# Side-chain swaps in a minibinder for a COQ10 START domain

The starting design is a helical minibinder of 83 residues, modelled with its first two helices and their connecting loop against the target, a coenzyme Q-binding protein COQ10 START domain-containing protein from Methylococcales.

Target sequence: MSSFHKQVTVHYTADQMYELVNDINAYSTFIPLCVSSEVHEQDHKLRATIKIAKGKIGFGFTTVNTMEKGRSITMNLENGPFKTLKGVWQFNPLGTEECIISLHFDFDFSNKLLGVALGGLFKQLCDSMVESFRKQAAVRYG

Starting binder: SNLADAILEKAKEKEPVYNMVKDLEDEEYKEKVYRTMVDDLYDVVMENNGIKVDEKEFKEKALELIKELGLKGAYLKLIKELQ

The two are predicted to dock like this:
Amino acid sequence: MSSFHKQVTVHYTADQMYELVNDINAYSTFIPLCVSSEVHEQDHKLRATIKIAKGKIGFGFTTVNTMEKGRSITMNLENGPFKTLKGVWQFNPLGTEECIISLHFDFDFSNKLLGVALGGLFKQLCDSMVESFRKQAAVRYG
Amino acid sequence: SNLADAILEKAKEKEPVYNMVKDLEDEEYKEKVYRTMVDDLYDVVMENNGIKVDEKEFKEKALELIKELGLKGAYLKLIKELQ
């Protein structure tokens, strides 16, 4: 069982950062390791499929996302090379014009070999996502 | 035969990961992946029919064979040597 946690303070509101992070269709345009990203809503569930790659190493996964608008996005595994995967974005206000954004994942790959082969790439994605959103906020909001 | 079948099944399970990594230039990463494959192979050998091998010697040999012969070739050679 592995976990990832990272947070940053940004000079944008929790609502702004929530909307940026929840715009999953845009991920492949600014997250370096993300080669494709899609979201669609079926059966009252929002599904996100992310494909990541670094060179010849890559994989995709699909989560069912549950949102608390302006506050959190919870990601539960539907498909991928994982035995278990659960992620949470949180957007915590700091006064009127700042917030703390945090990402937490708990995960276990389907077997030890997949964990050794893909675990580094997944952690790099998670780290890259937090930094990419911090930078993209300036692009989107000024 | 039972051992041979078990070893070949493990080769089939690992082949997609082997093919993903075999042509990469990052030798440290490739060796880490290959060692994980070798650890699993050793467990299969020790679970089957009382065969006794020195762990260090077996794993080092298996690792070098994967580098030299590829995954399936290494496993086939090890099957011959264990019979």

On binder helix 1, K14 and V17 touch target L113, while M20 meets target I57 and L118. The binder's loop residue L24 rests against target K56 and I57. On binder helix 2, Y29, K32, V33, T36 and M37 together cover target I57, K112, L113, V116 and A117.

All structures and binding effects here come from computer prediction rather than laboratory tests. Each candidate is made from, and compared with, the best so far: the working design.

## L24I/Y29M

Q: Does L24I/Y29M tend to improve or spoil predicted binding?

A: It spoils it badly, leaving no reliable pose. Binder L24 touches target K56 and I57, while Y29 contacts I57 and A117 and hydrogen-bonds to the A117 backbone. Methionine lacks tyrosine's ring and hydroxyl, a plausible cost, though L24I may contribute.

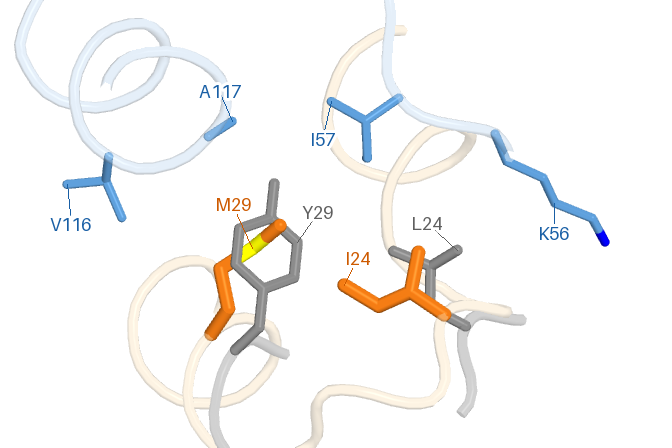
Y29M and L24I with target K56, I57, V116 and A117, with old side chains gray, new ones orange and target residues blue. Dashes in these pictures mark polar contacts in a single prediction; the discussion ignores those that don't recur across predictions.

## M20Y/K32E/M37K

Q: My colleague thinks M20Y/K32E/M37K binds more poorly. Is that true?

A: Yes, the prediction is far poorer, with no dependable placement. The original side chains all meet nonpolar target residues: M20 at I57 and L118, K32 at V116, M37 at L113. Added bulk or altered charge could each interfere.

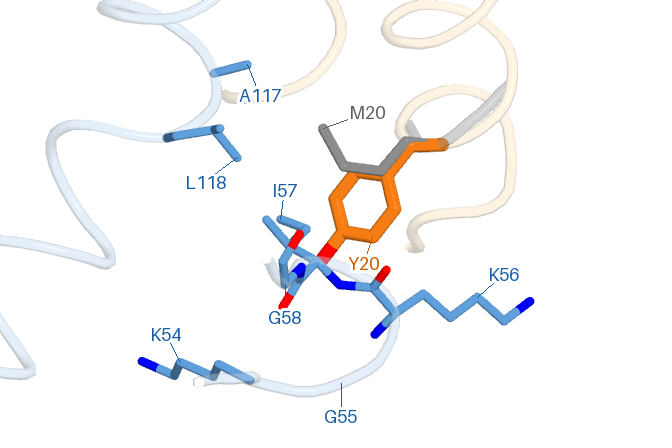
M20Y, overlaid on the earlier pose, near target K56, I57, A117 and L118.

## L24Q/G73E

Q: Should I expect L24Q/G73E to boost binding?

A: Yes, a boost is predicted, and this becomes the working design. Binder Q24 keeps leucine's contact with target I57 but loses K56. Position 73, in helix 4, makes no lasting target contact either way. Glutamine may suit the loop and glutamate may steady its helix, but their effects cannot be separated.

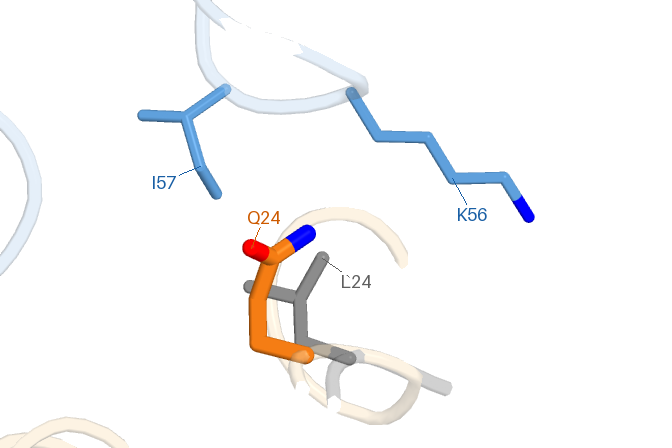
L24Q beside target K56 and I57.

## K14L/V21Y

Q: How is binding affected by K14L/V21Y?

A: Very negatively in the model, which finds no convincing pose. Binder K14 lies against target L113, and V21 only grazes I57. Tyrosine may be too large there, or branched leucine may substitute poorly for flexible lysine.

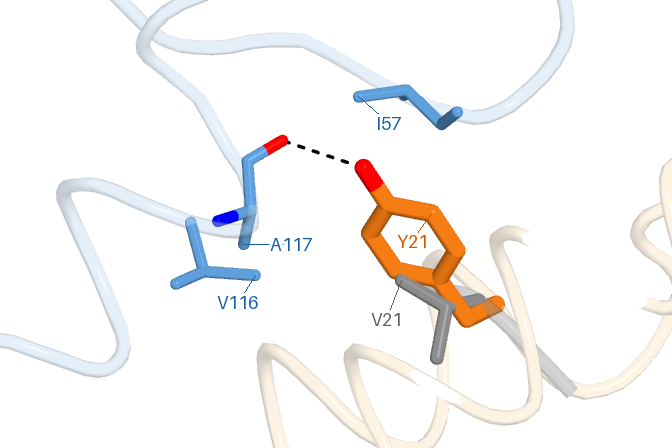
V21Y near target I57, V116 and A117.

## M20K

Q: Would M20K tend to help or harm binding?

A: It is predicted to harm it severely, and the placement becomes uncertain. Binder M20 spans target I57 and L118. Lysine is similarly long, but its charge is probably costly to bury between these hydrophobic side chains.

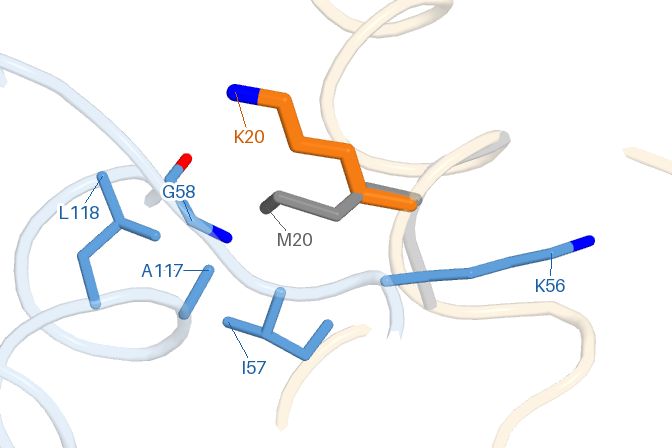
M20K, overlaid on the earlier pose, near target K56, I57, A117 and L118.

## V33E

Q: Is my colleague right that V33E weakens binding?

A: Yes, predicted binding falls sharply, without a trustworthy pose. Binder V33 sits against target A117, whose methyl group offers nothing to offset a charge. The longer, acidic glutamate likely fits poorly there.

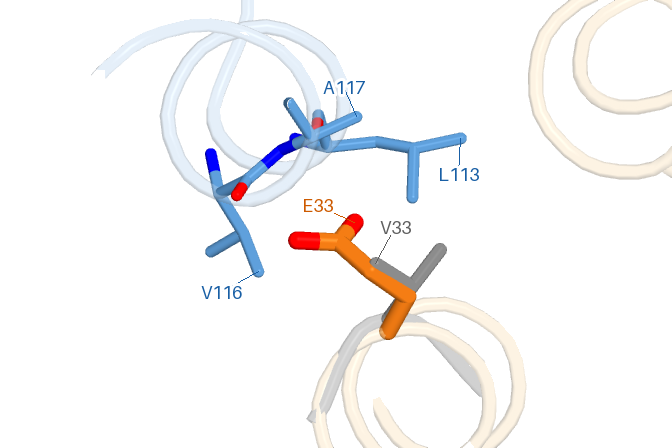
V33E, overlaid on the earlier pose, near target L113, V116 and A117.

## M20I/Q24S/D39A

Q: Should I expect a boost from M20I/Q24S/D39A?

A: No, expect a steep decline and no settled pose. Binder M20 and Q24 both touch target I57, and D39 brushes K112. Isoleucine stays hydrophobic but may lack methionine's reach to L118, although no swap is isolated here.

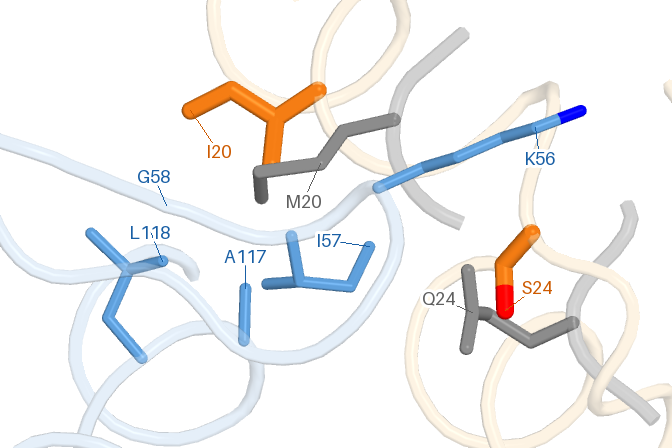
M20I and Q24S near target K56, I57, A117 and L118.

## A4T

Q: What does A4T do to binding?

A: It improves the prediction and joins the working design. Neither alanine nor threonine at this helix 1 position steadily touches the target, so the contacts do not explain the gain.

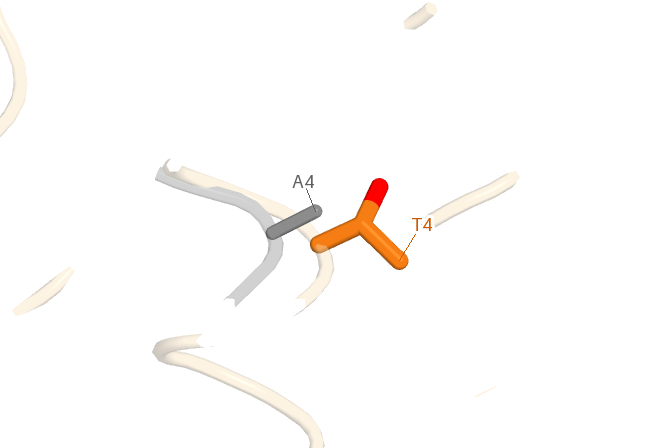
A4T, with no target residue close enough to draw.

## T36M/M37Y

Q: Does T36M/M37Y tend to improve or spoil binding?

A: It greatly spoils computed binding, and no clear pose emerges. Binder T36 touches target K112 and L113, with M37 also on L113. Enlarging both neighbours may hold helix 2 away from the target.

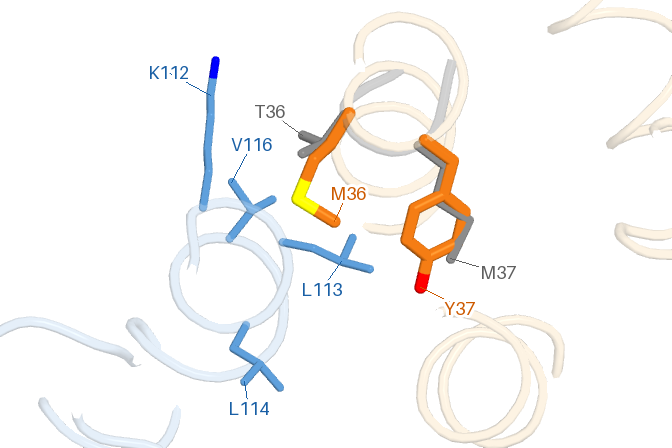
T36M and M37Y, overlaid on the earlier pose, near target K112, L113 and V116.

## V21I/M37Q/D39E

Q: A colleague suspects V21I/M37Q/D39E binds less well. Do you agree?

A: Yes, it is modelled as much weaker, with its position unresolved. Binder V21 skims target I57, and D39 now has no lasting contact. Putting a polar amide where M37 meets target L113 is one possible cause.

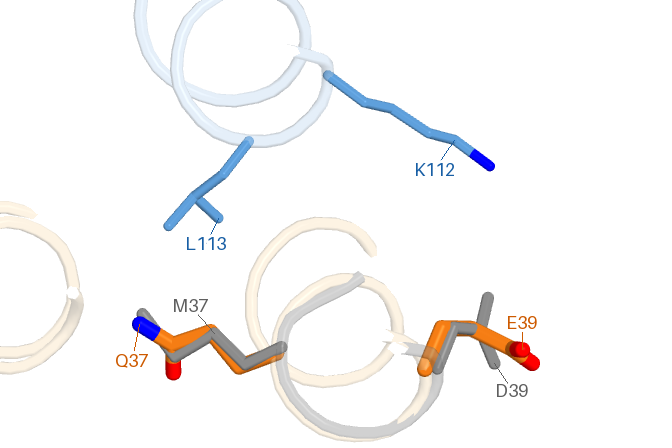
M37Q and D39E, overlaid on the earlier pose, near target K112 and L113.

## Q24F

Q: Should I expect Q24F to strengthen binding?

A: No, expect a large drop, with no credible pose. Binder Q24 touches target I57, seemingly a good partner for phenylalanine. The rigid ring may crowd that contact or disturb the binder's loop.

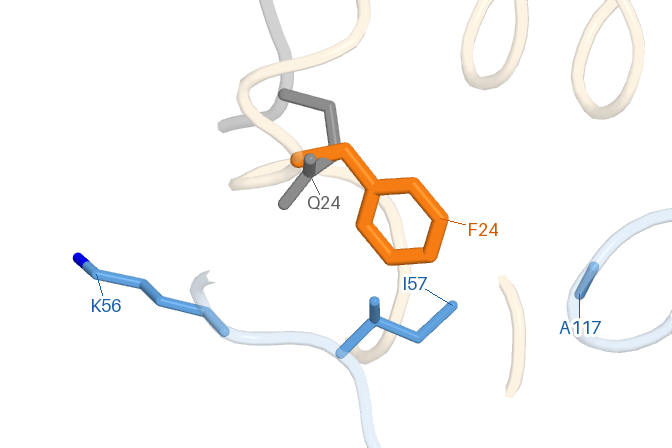
Q24F near target K56, I57 and A117.

## V17M/V33K

Q: How does binding respond to V17M/V33K?

A: Very poorly in the prediction, which leaves the pose in doubt. Binder V17 meets target L113, and V33 meets A117. Both replacements are longer, and lysine, like glutamate earlier, brings charge to a nonpolar contact.

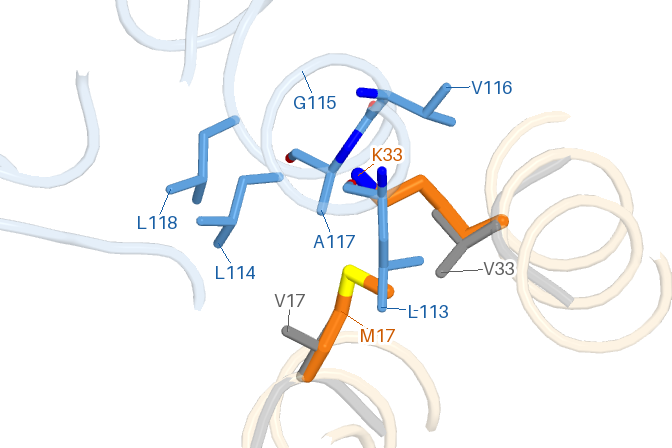
V17M and V33K, overlaid on the earlier pose, near target L113, V116, A117 and L118.

## V33I/M37L

Q: Would V33I/M37L tend to help or hurt?

A: It hurts predicted binding greatly, and no firm placement remains. Binder V33 and M37 contact target A117 and L113, respectively. Both swaps preserve hydrophobicity, suggesting that shape matters too at one or both positions.

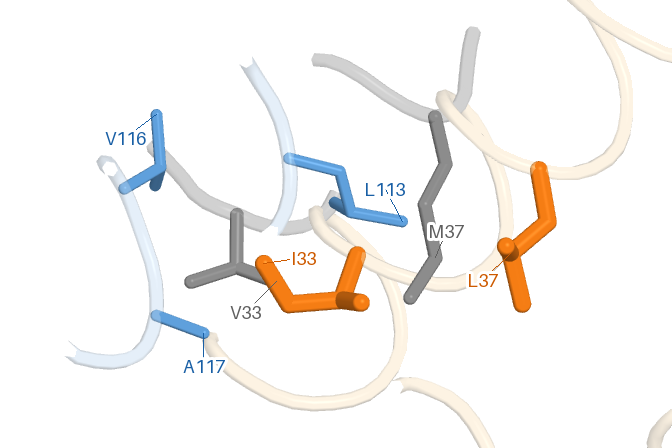
V33I and M37L near target L113, V116 and A117.

## V17L/V21Y/Q24D

Q: Is V17L/V21Y/Q24D a poorer binder, as my colleague thinks?

A: Yes, far poorer by computation, with no reliable docking. Binder V17 touches target L113, while V21 and Q24 border I57. Larger replacements for the valines, or a charge beside I57, could be responsible.

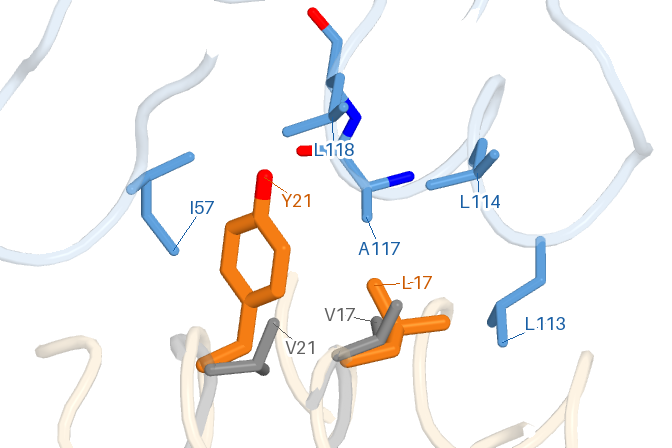
V17L and V21Y, overlaid on the earlier pose, near target I57, L113 and L118.

## D5E

Q: Should I expect D5E to boost binding?

A: No, a large decline is predicted. Neither acid at this helix 1 position holds a target contact, and binder T36 even regains contact with target V116. The contacts leave the decline unexplained.

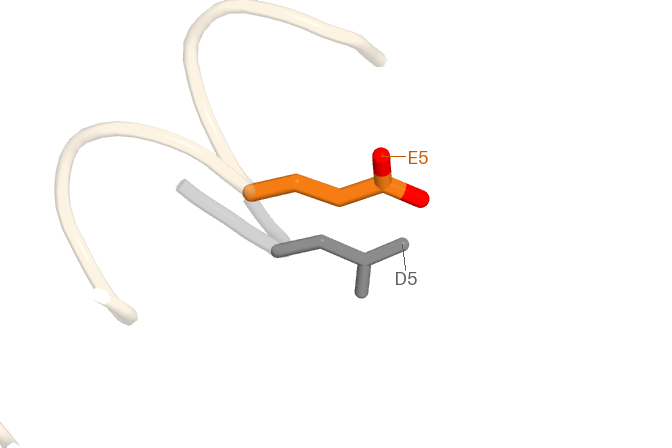
D5E, with no target residue close enough to draw.

## K14Q/Q24S/I51V

Q: How is binding affected by K14Q/Q24S/I51V?

A: Positively in the model, making this the working design. Binder Q14 keeps lysine's contact with target L113, S24 lets go of I57, and loop position 51 still has no steady contact. Meanwhile, binder V21 settles against I57 and T36 reaches V116. Slightly closer seating may explain the gain, though no single swap can be credited. Serine at 24 is evidently tolerable here.

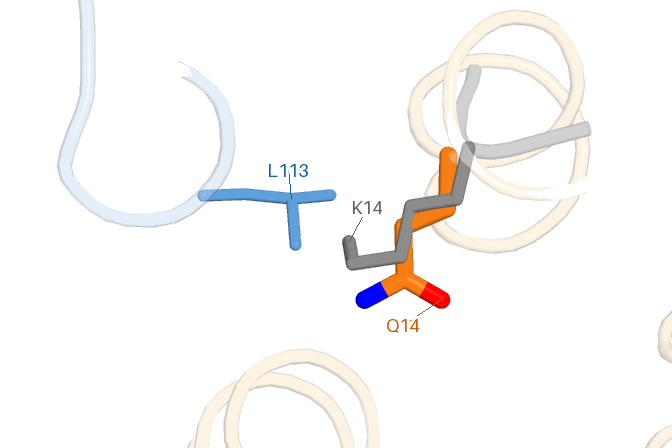
K14Q beside target L113.

## V17W/M20Y/Y29L

Q: Does V17W/M20Y/Y29L tend to improve or spoil binding?

A: It spoils the prediction badly, with no dependable pose. Large rings replace binder V17 and M20, which cover target L113, I57 and L118. Leucine also cannot make Y29's hydrogen bond to target A117. Crowding and lost bonding may both matter.

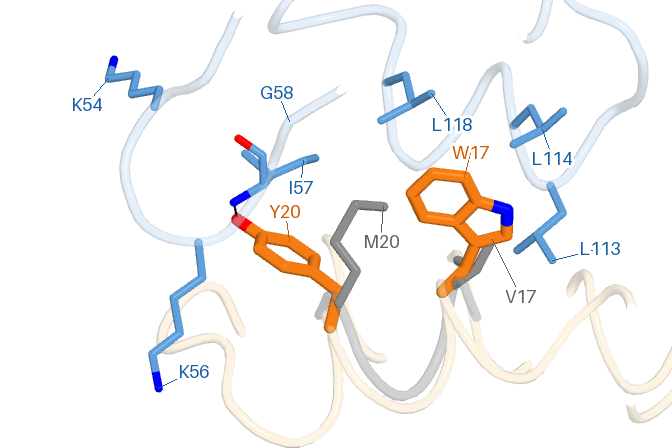
M20Y and V17W near target I57, L113, L114 and L118.

## D23E

Q: My colleague expects D23E to bind more poorly. Is that so?

A: No, predicted binding is comparable, and the working design keeps D23. Both acids form a salt bridge from the binder's loop to target K56, whose flexible side chain probably accommodates either length.

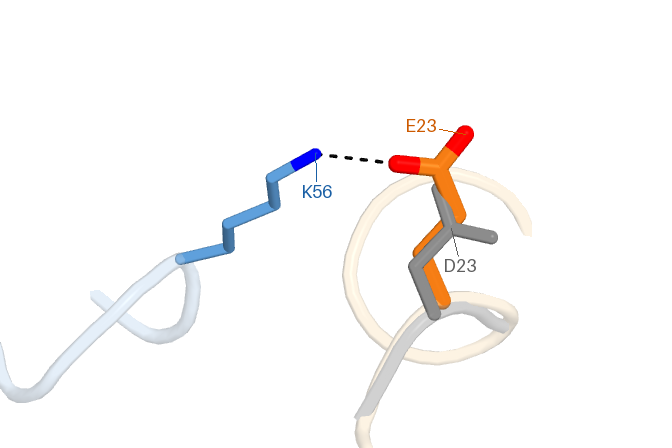
D23E beside target K56.

## V17M/Y29I

Q: Should I expect a boost from V17M/Y29I?

A: No, expect a steep decline and an uncertain pose. Methionine may crowd binder V17's contact with target L113. Isoleucine loses Y29's ring against target I57 and A117, along with its hydrogen bond. Either could be at fault.

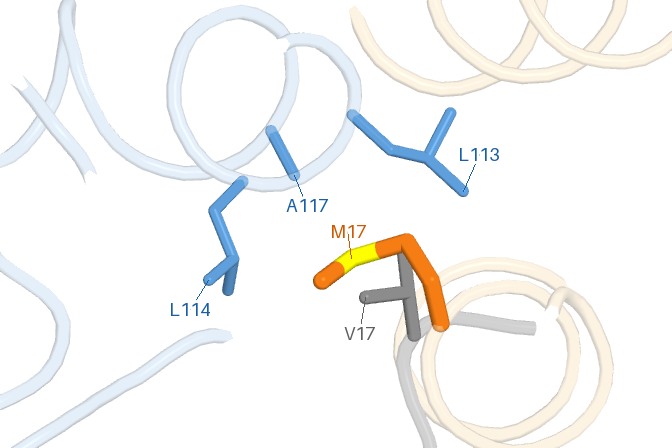
V17M near target L113, L114 and A117.

## The final design

The best design overall carries A4T/K14Q/L24S/I51V/G73E. Its predicted binding is far better than the start's, and its interface is modelled with confidence.

Final binder: SNLTDAILEKAKEQEPVYNMVKDSEDEEYKEKVYRTMVDDLYDVVMENNGVKVDEKEFKEKALELIKELGLKEAYLKLIKELQ

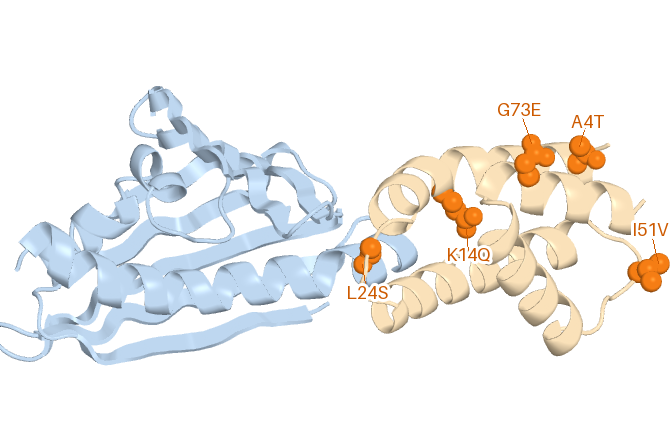
The final complex, target pale blue and binder pale orange, with side chains that differ from the start as orange spheres.

## What this target wants

The predictions favor close, largely nonpolar coverage of target I57 and the helical patch of L113, V116, A117 and L118. On the binder, they favor flexible, hydrophobic M20, compact V17, V21, V33 and T36, methionine at 37, and Y29 with its hydrogen bond to the target backbone. Only positions 20 and 33 among these are tested singly, so the others are less certain.

Around this core, the modelled interface accommodates Q14 against target L113, K32 against V116, either acid at 23 for K56, and a small polar residue at 24.

The predictions argue against charge at binder positions 20 and 33, phenylalanine at 24 and, more tentatively, extra bulk or reshaping in the core. Even conservative swaps away from the target, such as D5E, can carry a large predicted cost.